Researcher: The target is human Toll-like receptor 5 (TLR5), the innate immune sensor of bacterial flagellin. The site is a patch formed mostly by helices and loops, and the binder is a nanobody, numbered sequentially rather than by an antibody scheme.

Target sequence: YKYDAYLCFSSKDFTWVQNALLKHLDTQYSDQNRFNLCFEERDFVPGENRIANIQDAIWNSRKIVCLVSRHFLRDGWCLEAFSYAQGRCLSDLNSALIMVVVGSLSQYQLMKHQSIRGFVQKQQYLRWPEDLQDVGWFLHKLSQQI

Starting nanobody: EVQLVESGGGLVQPGGSLRLSCAASGFTFSSYAMGWFRQAPGQEREFVALISWSGGSTDYSDSAKGRFTISRDNAKNTVYLQMNSLKPEDTGVYFCAAEDYWSPGESSEYDYWGQGTQVTVSS

This is the structural model for those sequences.
């Protein structure tokens, strides 16, 4: 694989993703970080079809991390990317798709979205912690799944 | 339209107390973390306090710890800042803010801002 993980997130979440995840996980942000990550704002080919970029990122990445926020759930491209990545997981018979819930989203709110419902029903997701003292533990857990 | 309206500011002597309120409308208040920031003239906006959407977690700046208490009433769509033992350096405009994340100290992470209420601590 070209990348350890593709981070799929809404562009509205980029500043948060950069500060919370990329600075701690991505080798291009620090040589002491562990993972070679892919994300749209840096790694997509300008002028190429957006669905082609998403498909290439998914197939060239060992893991797919979907950062499910309220913005993610309102973005049709994010939901299509989630559904496409699920199709890859079924064909690979493994859990290549990692779902991370960000922000104040209840299980009831998550269950309203068909694309993610299977993961929500199985409680197959990580939740970004409400208590910032738990962020170190969260980053460790996410790193273990990547 | 989202509105955050601060109230409770005023002139107070050193050592005094004030309770700020922020009434929220136009969004699902219980789904947002709420914060207080302050700005003195010629200074950048400074983090004061943050409370999680449930009220289960709080965080404070070093200058606020032990003197200020943030709380919220989700039934009234209101966040409060109880300020005790006020000092002249607490003078400034206090802003209420709402965010969908839990990210203290990062003003760029807040989705909505109030207009501010003036707090003046002077003899």
């Amino acid at each position: 694989y070209k990348y350890d993980a593709y981070l799929c997130f809404s562009s509205k979440d980029f500043t948060w993703v950069q500060n919370a995840l990329l600075k701690h996980l991505d080798t291009q942000y620090s040589d002491q970080n562990r993972f070679n990550l892919c994300f749209e704002e840096r790694d997509f080919v300008p002028g190429e079809n957006r669905i082609a970029n998403i498909q290439d990122a998914i197939w060239n990445s060992r893991k797919i991390v979907c950062l499910v926020s309220r913005h993610f759930l309102r973005d049709g491209w994010c939901l299509e990317a989630f559904s496409y990545a699920q199709g890859r997981c079924l064909s690979d018979l493994n859990s290549a798709l990692i779902m991370v819930v960000v922000g104040s989203l209840s299980q009831y709110q998550l269950m309203k979205h068909q694309s993610i419902r299977g993961f929500v029903q199985k409680q197959q997701y990580l939740r970004w912690p409400e208590d910032l003292q738990d962020v170190g533990w969260f980053l460790h857990k996410l790193s273990q799944q990547i | 339209e989202v509105q955050l309206v601060e109230s409770g500011g005023g002139l107070v002597q050193p050592g005094g107390s004030l309770r700020l309120s922020c009434a929220a409308s136009g969004f699902t208040f219980s789904s947002y973390a709420m914060g207080w920031f302050r700005q003195a003239p010629g200074q950048e906006r400074e983090f004061v306090a943050l409370i999680s959407w449930s009220g289960g977690s709080t965080d404070y700046s070093d200058s606020a710890k032990g003197r200020f208490t943030i709380s919220r009433d989700n039934a009234k769509n209101t966040v409060y800042l109880q300020m005790n033992s006020l000092k002249p350096e607490d003078t400034g405009v206090y802003f209420c803010a709402a965010e969908d994340y839990w990210s203290p100290g990062e003003s760029s992470e807040y989705d909505y801002w109030g207009q501010g209420t003036q707090v003046t601590v002077s003899s």

Modeller: Every structure and every effect on binding discussed here is computed, not measured.

Researcher: Rate the binder's CDR3 edits Asp100→Leu, Trp102→Asn and Pro104→Trp as positive, negative or null for affinity.

Modeller: Null, by prediction. Neither the start nor this mutant docks convincingly, so the start remains the current lead.

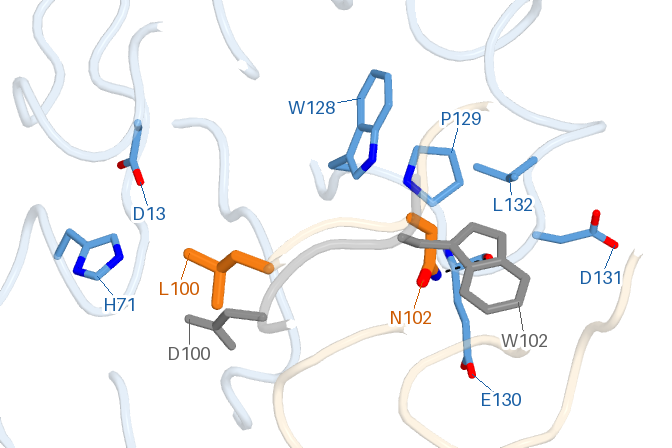
Trp102→Asn and Asp100→Leu, with old side chains gray and new ones orange, near target residues in blue, including Asp13, His71 and Trp128. Only one of the repeated predictions is pictured each time, with dashes for its possible hydrogen bonds; the text follows the consensus of the predictions, so the two can differ.

Researcher: How do Ser31→Asp in CDR1 and Ser103→Tyr in CDR3 alter recognition?

Modeller: Predicted recognition stays equally poor. There is still no reliable placement, and both edits are set aside.

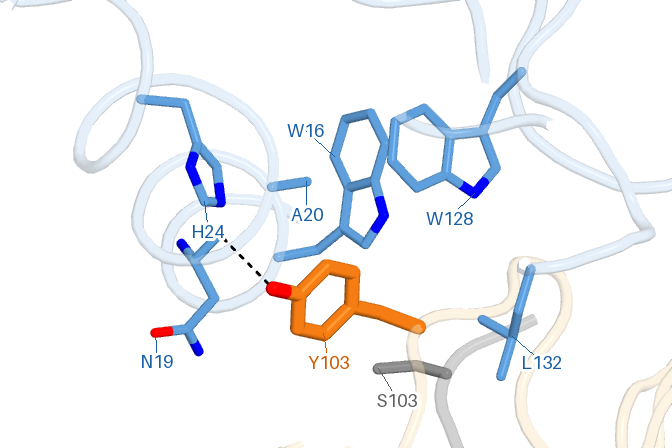
Ser103→Tyr near target Trp16, Asn19 and Ala20.

Researcher: How would binding shift with Asp100→Glu, Pro104→Asp and Gly105→Leu in CDR3?

Modeller: It is not expected to shift. There are no trustworthy contacts to interpret, and the current lead stays.

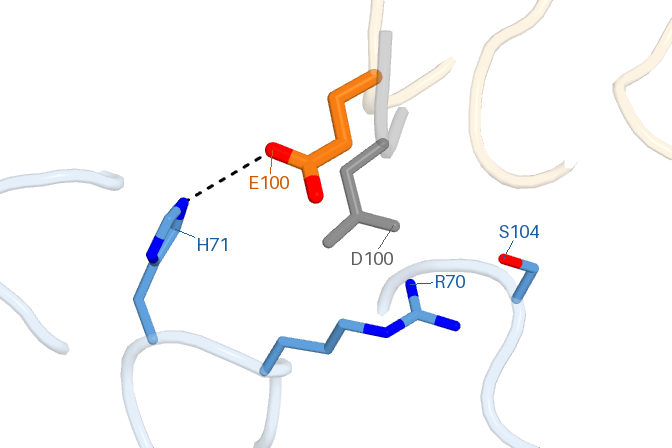
Asp100→Glu near target Arg70, His71 and Ser104.

Researcher: How does Asp100→Gln alone rate for affinity?

Modeller: Null in the prediction. Removing this negative charge is not enough to settle the binder on TLR5, so the edit is dropped.

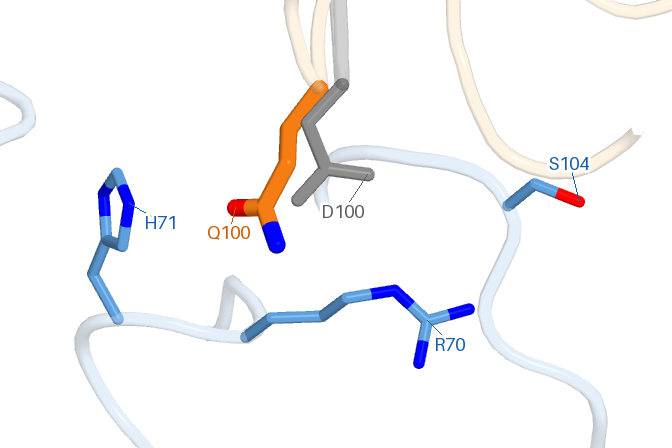
Asp100→Gln near target Arg70, His71 and Ser104.

Researcher: What do Trp102→Asn and Pro104→Trp do to recognition as a pair?

Modeller: Modelled recognition is unchanged. Moving the bulky ring along CDR3 leaves the docking just as uncertain, and neither edit is kept.

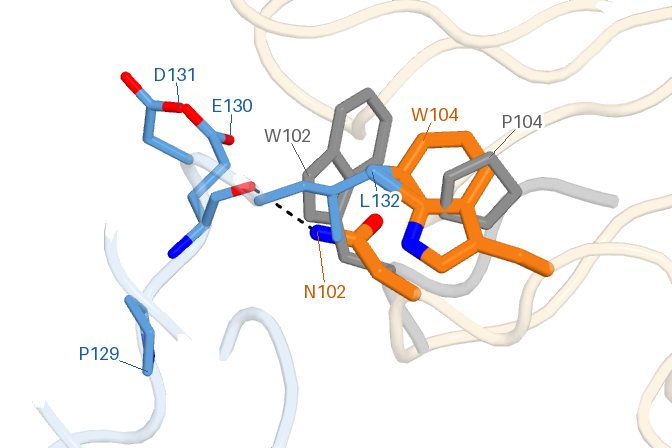
Trp102→Asn and Pro104→Trp near target Pro129 through Leu132.

Researcher: Would binding shift if the binder took on Asp100→Glu, Ser103→Tyr and Pro104→Asp?

Modeller: Probably not, since its prediction is equally poor, with no dependable placement. This mutant nevertheless becomes the current lead, so all three edits carry forward.

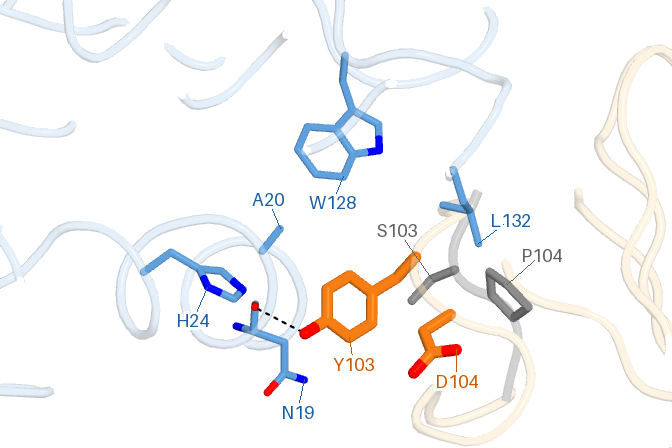
Ser103→Tyr and Pro104→Asp near target Asn19, Ala20 and Trp128.

Researcher: Rate adding Ser31→Asp, Trp102→Ile and Gly105→Leu.

Modeller: Strongly positive for predicted affinity. The binder now takes a defined position. Its Asp31 forms a salt bridge with target Arg70 and a hydrogen bond to target Ser104. Binder Ile102 makes a backbone hydrogen bond to target Trp128, and both Ile102 and binder Leu105 rest against target Leu132.

An acid facing arginine and aliphatic side chains meeting leucine are both plausible gains, though this mutant cannot apportion the credit. It becomes the current lead.

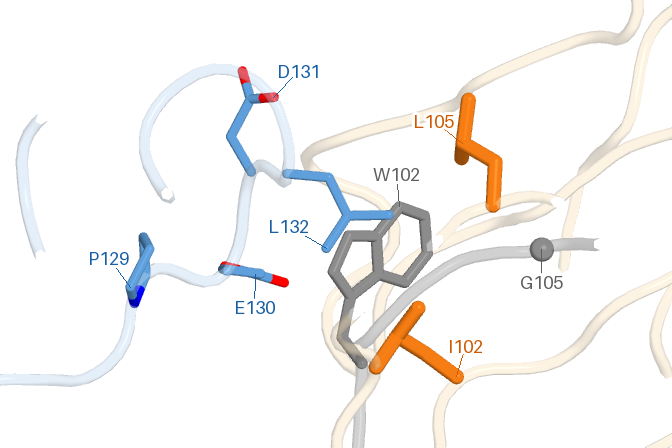
Trp102→Ile and Gly105→Leu near target Pro129 through Leu132.

Researcher: How does Glu106→Ser in CDR3 alter recognition?

Modeller: Predicted recognition is about the same. Neither side chain keeps a lasting contact with TLR5, which may be why. The current lead stays.

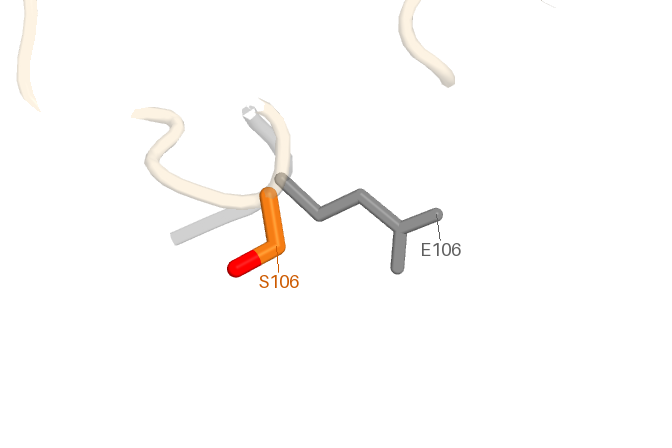
Glu106→Ser, with no target residue close enough to draw.

Researcher: How would binding shift with Ser108→Gly, further along CDR3?

Modeller: Little shift is expected. Neither residue steadily engages the target. Elsewhere, binder Glu100 gains packing against target His71, and binder Glu109 a hydrogen bond to target Asn19, without evident benefit. The edit is dropped.

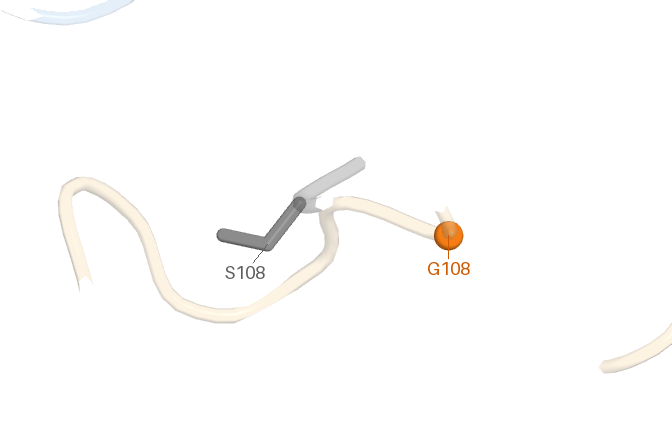
Ser108→Gly, with the old binder laid onto the new pose and no target residue close enough to draw.

Researcher: Is Ile102→Trp, restoring the original residue, positive, negative or null?

Modeller: Strongly negative, as computed. Isoleucine had a backbone hydrogen bond to target Trp128 and lay against target Leu132. With tryptophan, the binder no longer docks reliably. The compact side chain probably fits this version of the loop better, and the current lead keeps it.

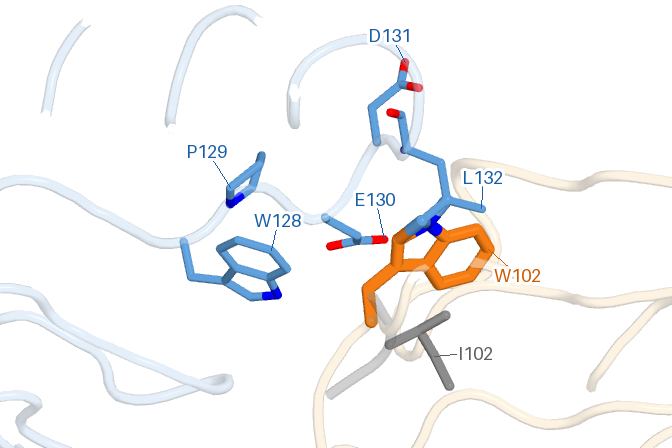
Ile102→Trp near target Trp128 through Leu132.

Researcher: How does Glu109→Thr in CDR3 alter recognition?

Modeller: Modelled recognition is essentially unchanged. The glutamate only grazes target Thr15, and the threonine only brushes target Asn19, suggesting a peripheral position. Binder Glu100 and Tyr103 gain packing against target His71 and Trp128 respectively, but Glu100 also nears the like charge of target Asp13. The current lead stays.

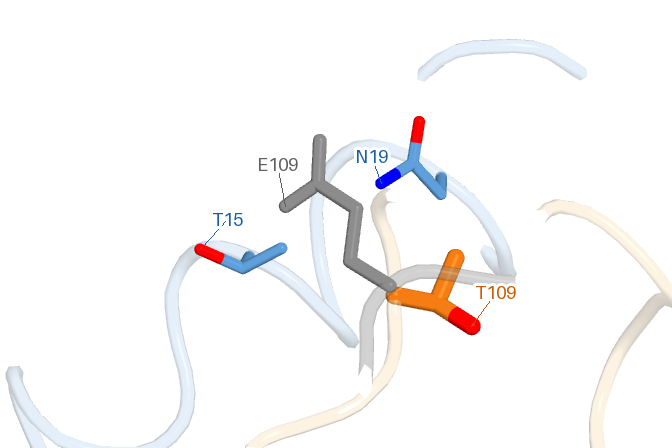
Glu109→Thr near target Thr15 and Asn19.

Researcher: How would binding shift with Glu99→Val and Glu106→Ser together in CDR3?

Modeller: It is predicted to strengthen greatly, and this mutant becomes the current lead. Neither position steadily touches TLR5 before or after, so contacts don't explain the gain. Glu106→Ser did little alone, which points to Glu99→Val or the combination. Shedding negative charge might help the loop settle or ease its approach to the site's acidic residues.

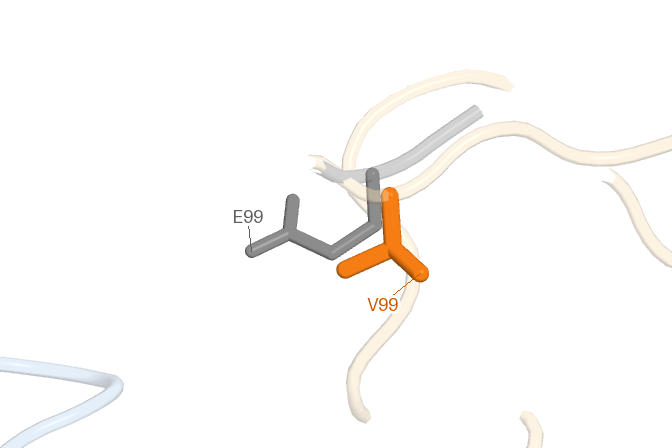
Glu99→Val, with no target residue close enough to draw.

Researcher: Rate Asp31→Gln, Ile102→Trp and Tyr103→Thr for affinity.

Modeller: Negative, by prediction. Binder Gln31 hydrogen-bonds to target Arg70 but lacks aspartate's salt bridge and its bond to target Ser104. Binder Glu100 loses its own salt bridge to Arg70 too. Binder Tyr103 lay against target Trp16, Asn19 and Ala20, whereas threonine gains target Trp128 but gives up Trp16 and a hydrogen bond to Asn19.

Binder Trp102 is accommodated this time, keeping the backbone bond to target Trp128 and touching target Glu130 and Leu132. The lost charge pairs and aromatic packing may explain the decline, but no single edit can be blamed. None is kept.

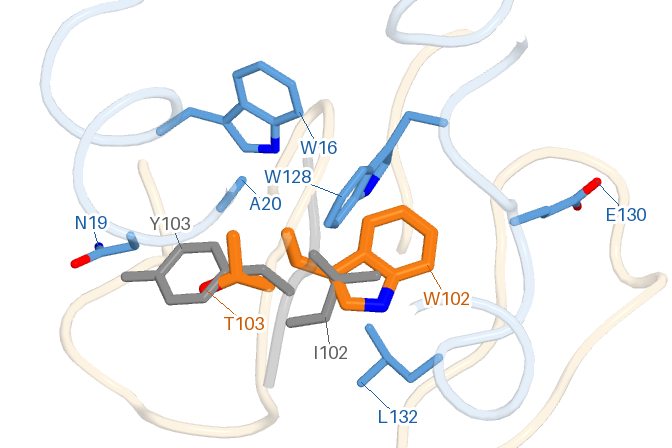
Tyr103→Thr and Ile102→Trp near target Trp16, Asn19, Ala20, Trp128, Glu130 and Leu132.

Researcher: How does Trp53→Asn in CDR2 alter recognition?

Modeller: Predicted recognition worsens. The tryptophan spreads across target Gly103, Ser104 and Glu130. Asparagine hydrogen-bonds to the latter two but packs only against Glu130. Binder Asp31 also loses its salt bridge to target Arg70 and its hydrogen bond to target Ser104.

New hydrogen bonds from binder Tyr32 and Ser57, to target Arg70 and Asp131 respectively, apparently don't compensate. The broad ring may both cover this loop and help position CDR1. The current lead stays.

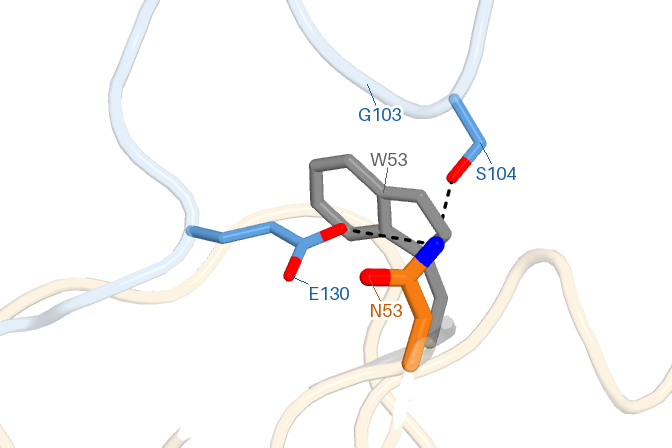
Trp53→Asn near target Gly103, Ser104 and Glu130.

Researcher: Which design is best overall?

Modeller: The one carrying Ser31→Asp, Glu99→Val, Asp100→Glu, Trp102→Ile, Ser103→Tyr, Pro104→Asp, Gly105→Leu and Glu106→Ser. Its predicted binding is far better than the start's, with moderate confidence in the interface.

Final nanobody: EVQLVESGGGLVQPGGSLRLSCAASGFTFSDYAMGWFRQAPGQEREFVALISWSGGSTDYSDSAKGRFTISRDNAKNTVYLQMNSLKPEDTGVYFCAAVEYIYDLSSSEYDYWGQGTQVTVSS

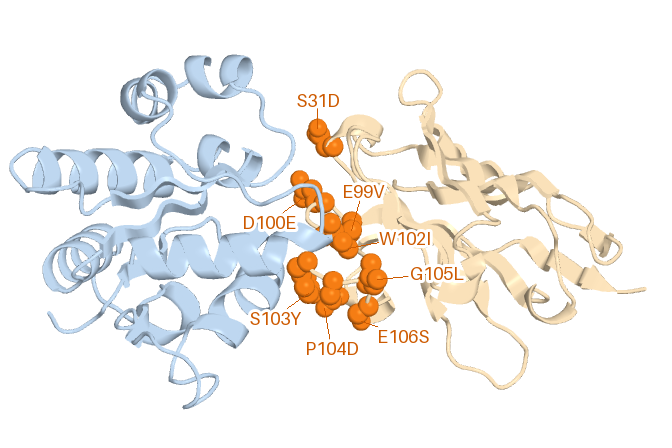
The whole final complex, target pale blue and binder pale orange, with side chains that differ from the start as orange spheres.

Researcher: What does this target want from a binder?

Modeller: The predictions favor acids at binder positions 31 and 100 facing target Arg70, and aliphatic side chains at 102 and 105 against target Leu132. They favor aromatics too: binder Trp53 over target Gly103, Ser104 and Glu130, and binder Tyr103, alongside the unedited Tyr101, against target Trp16. Away from direct contact, they prefer valine at binder 99 with serine at 106 over two glutamates.

Single edits support only Ile102 and Trp53, so the other preferences are less certain. The modelled outcomes argue against tryptophan at binder 102, shrinking 53 to asparagine, and giving up the acid at 31 together with the ring at 103.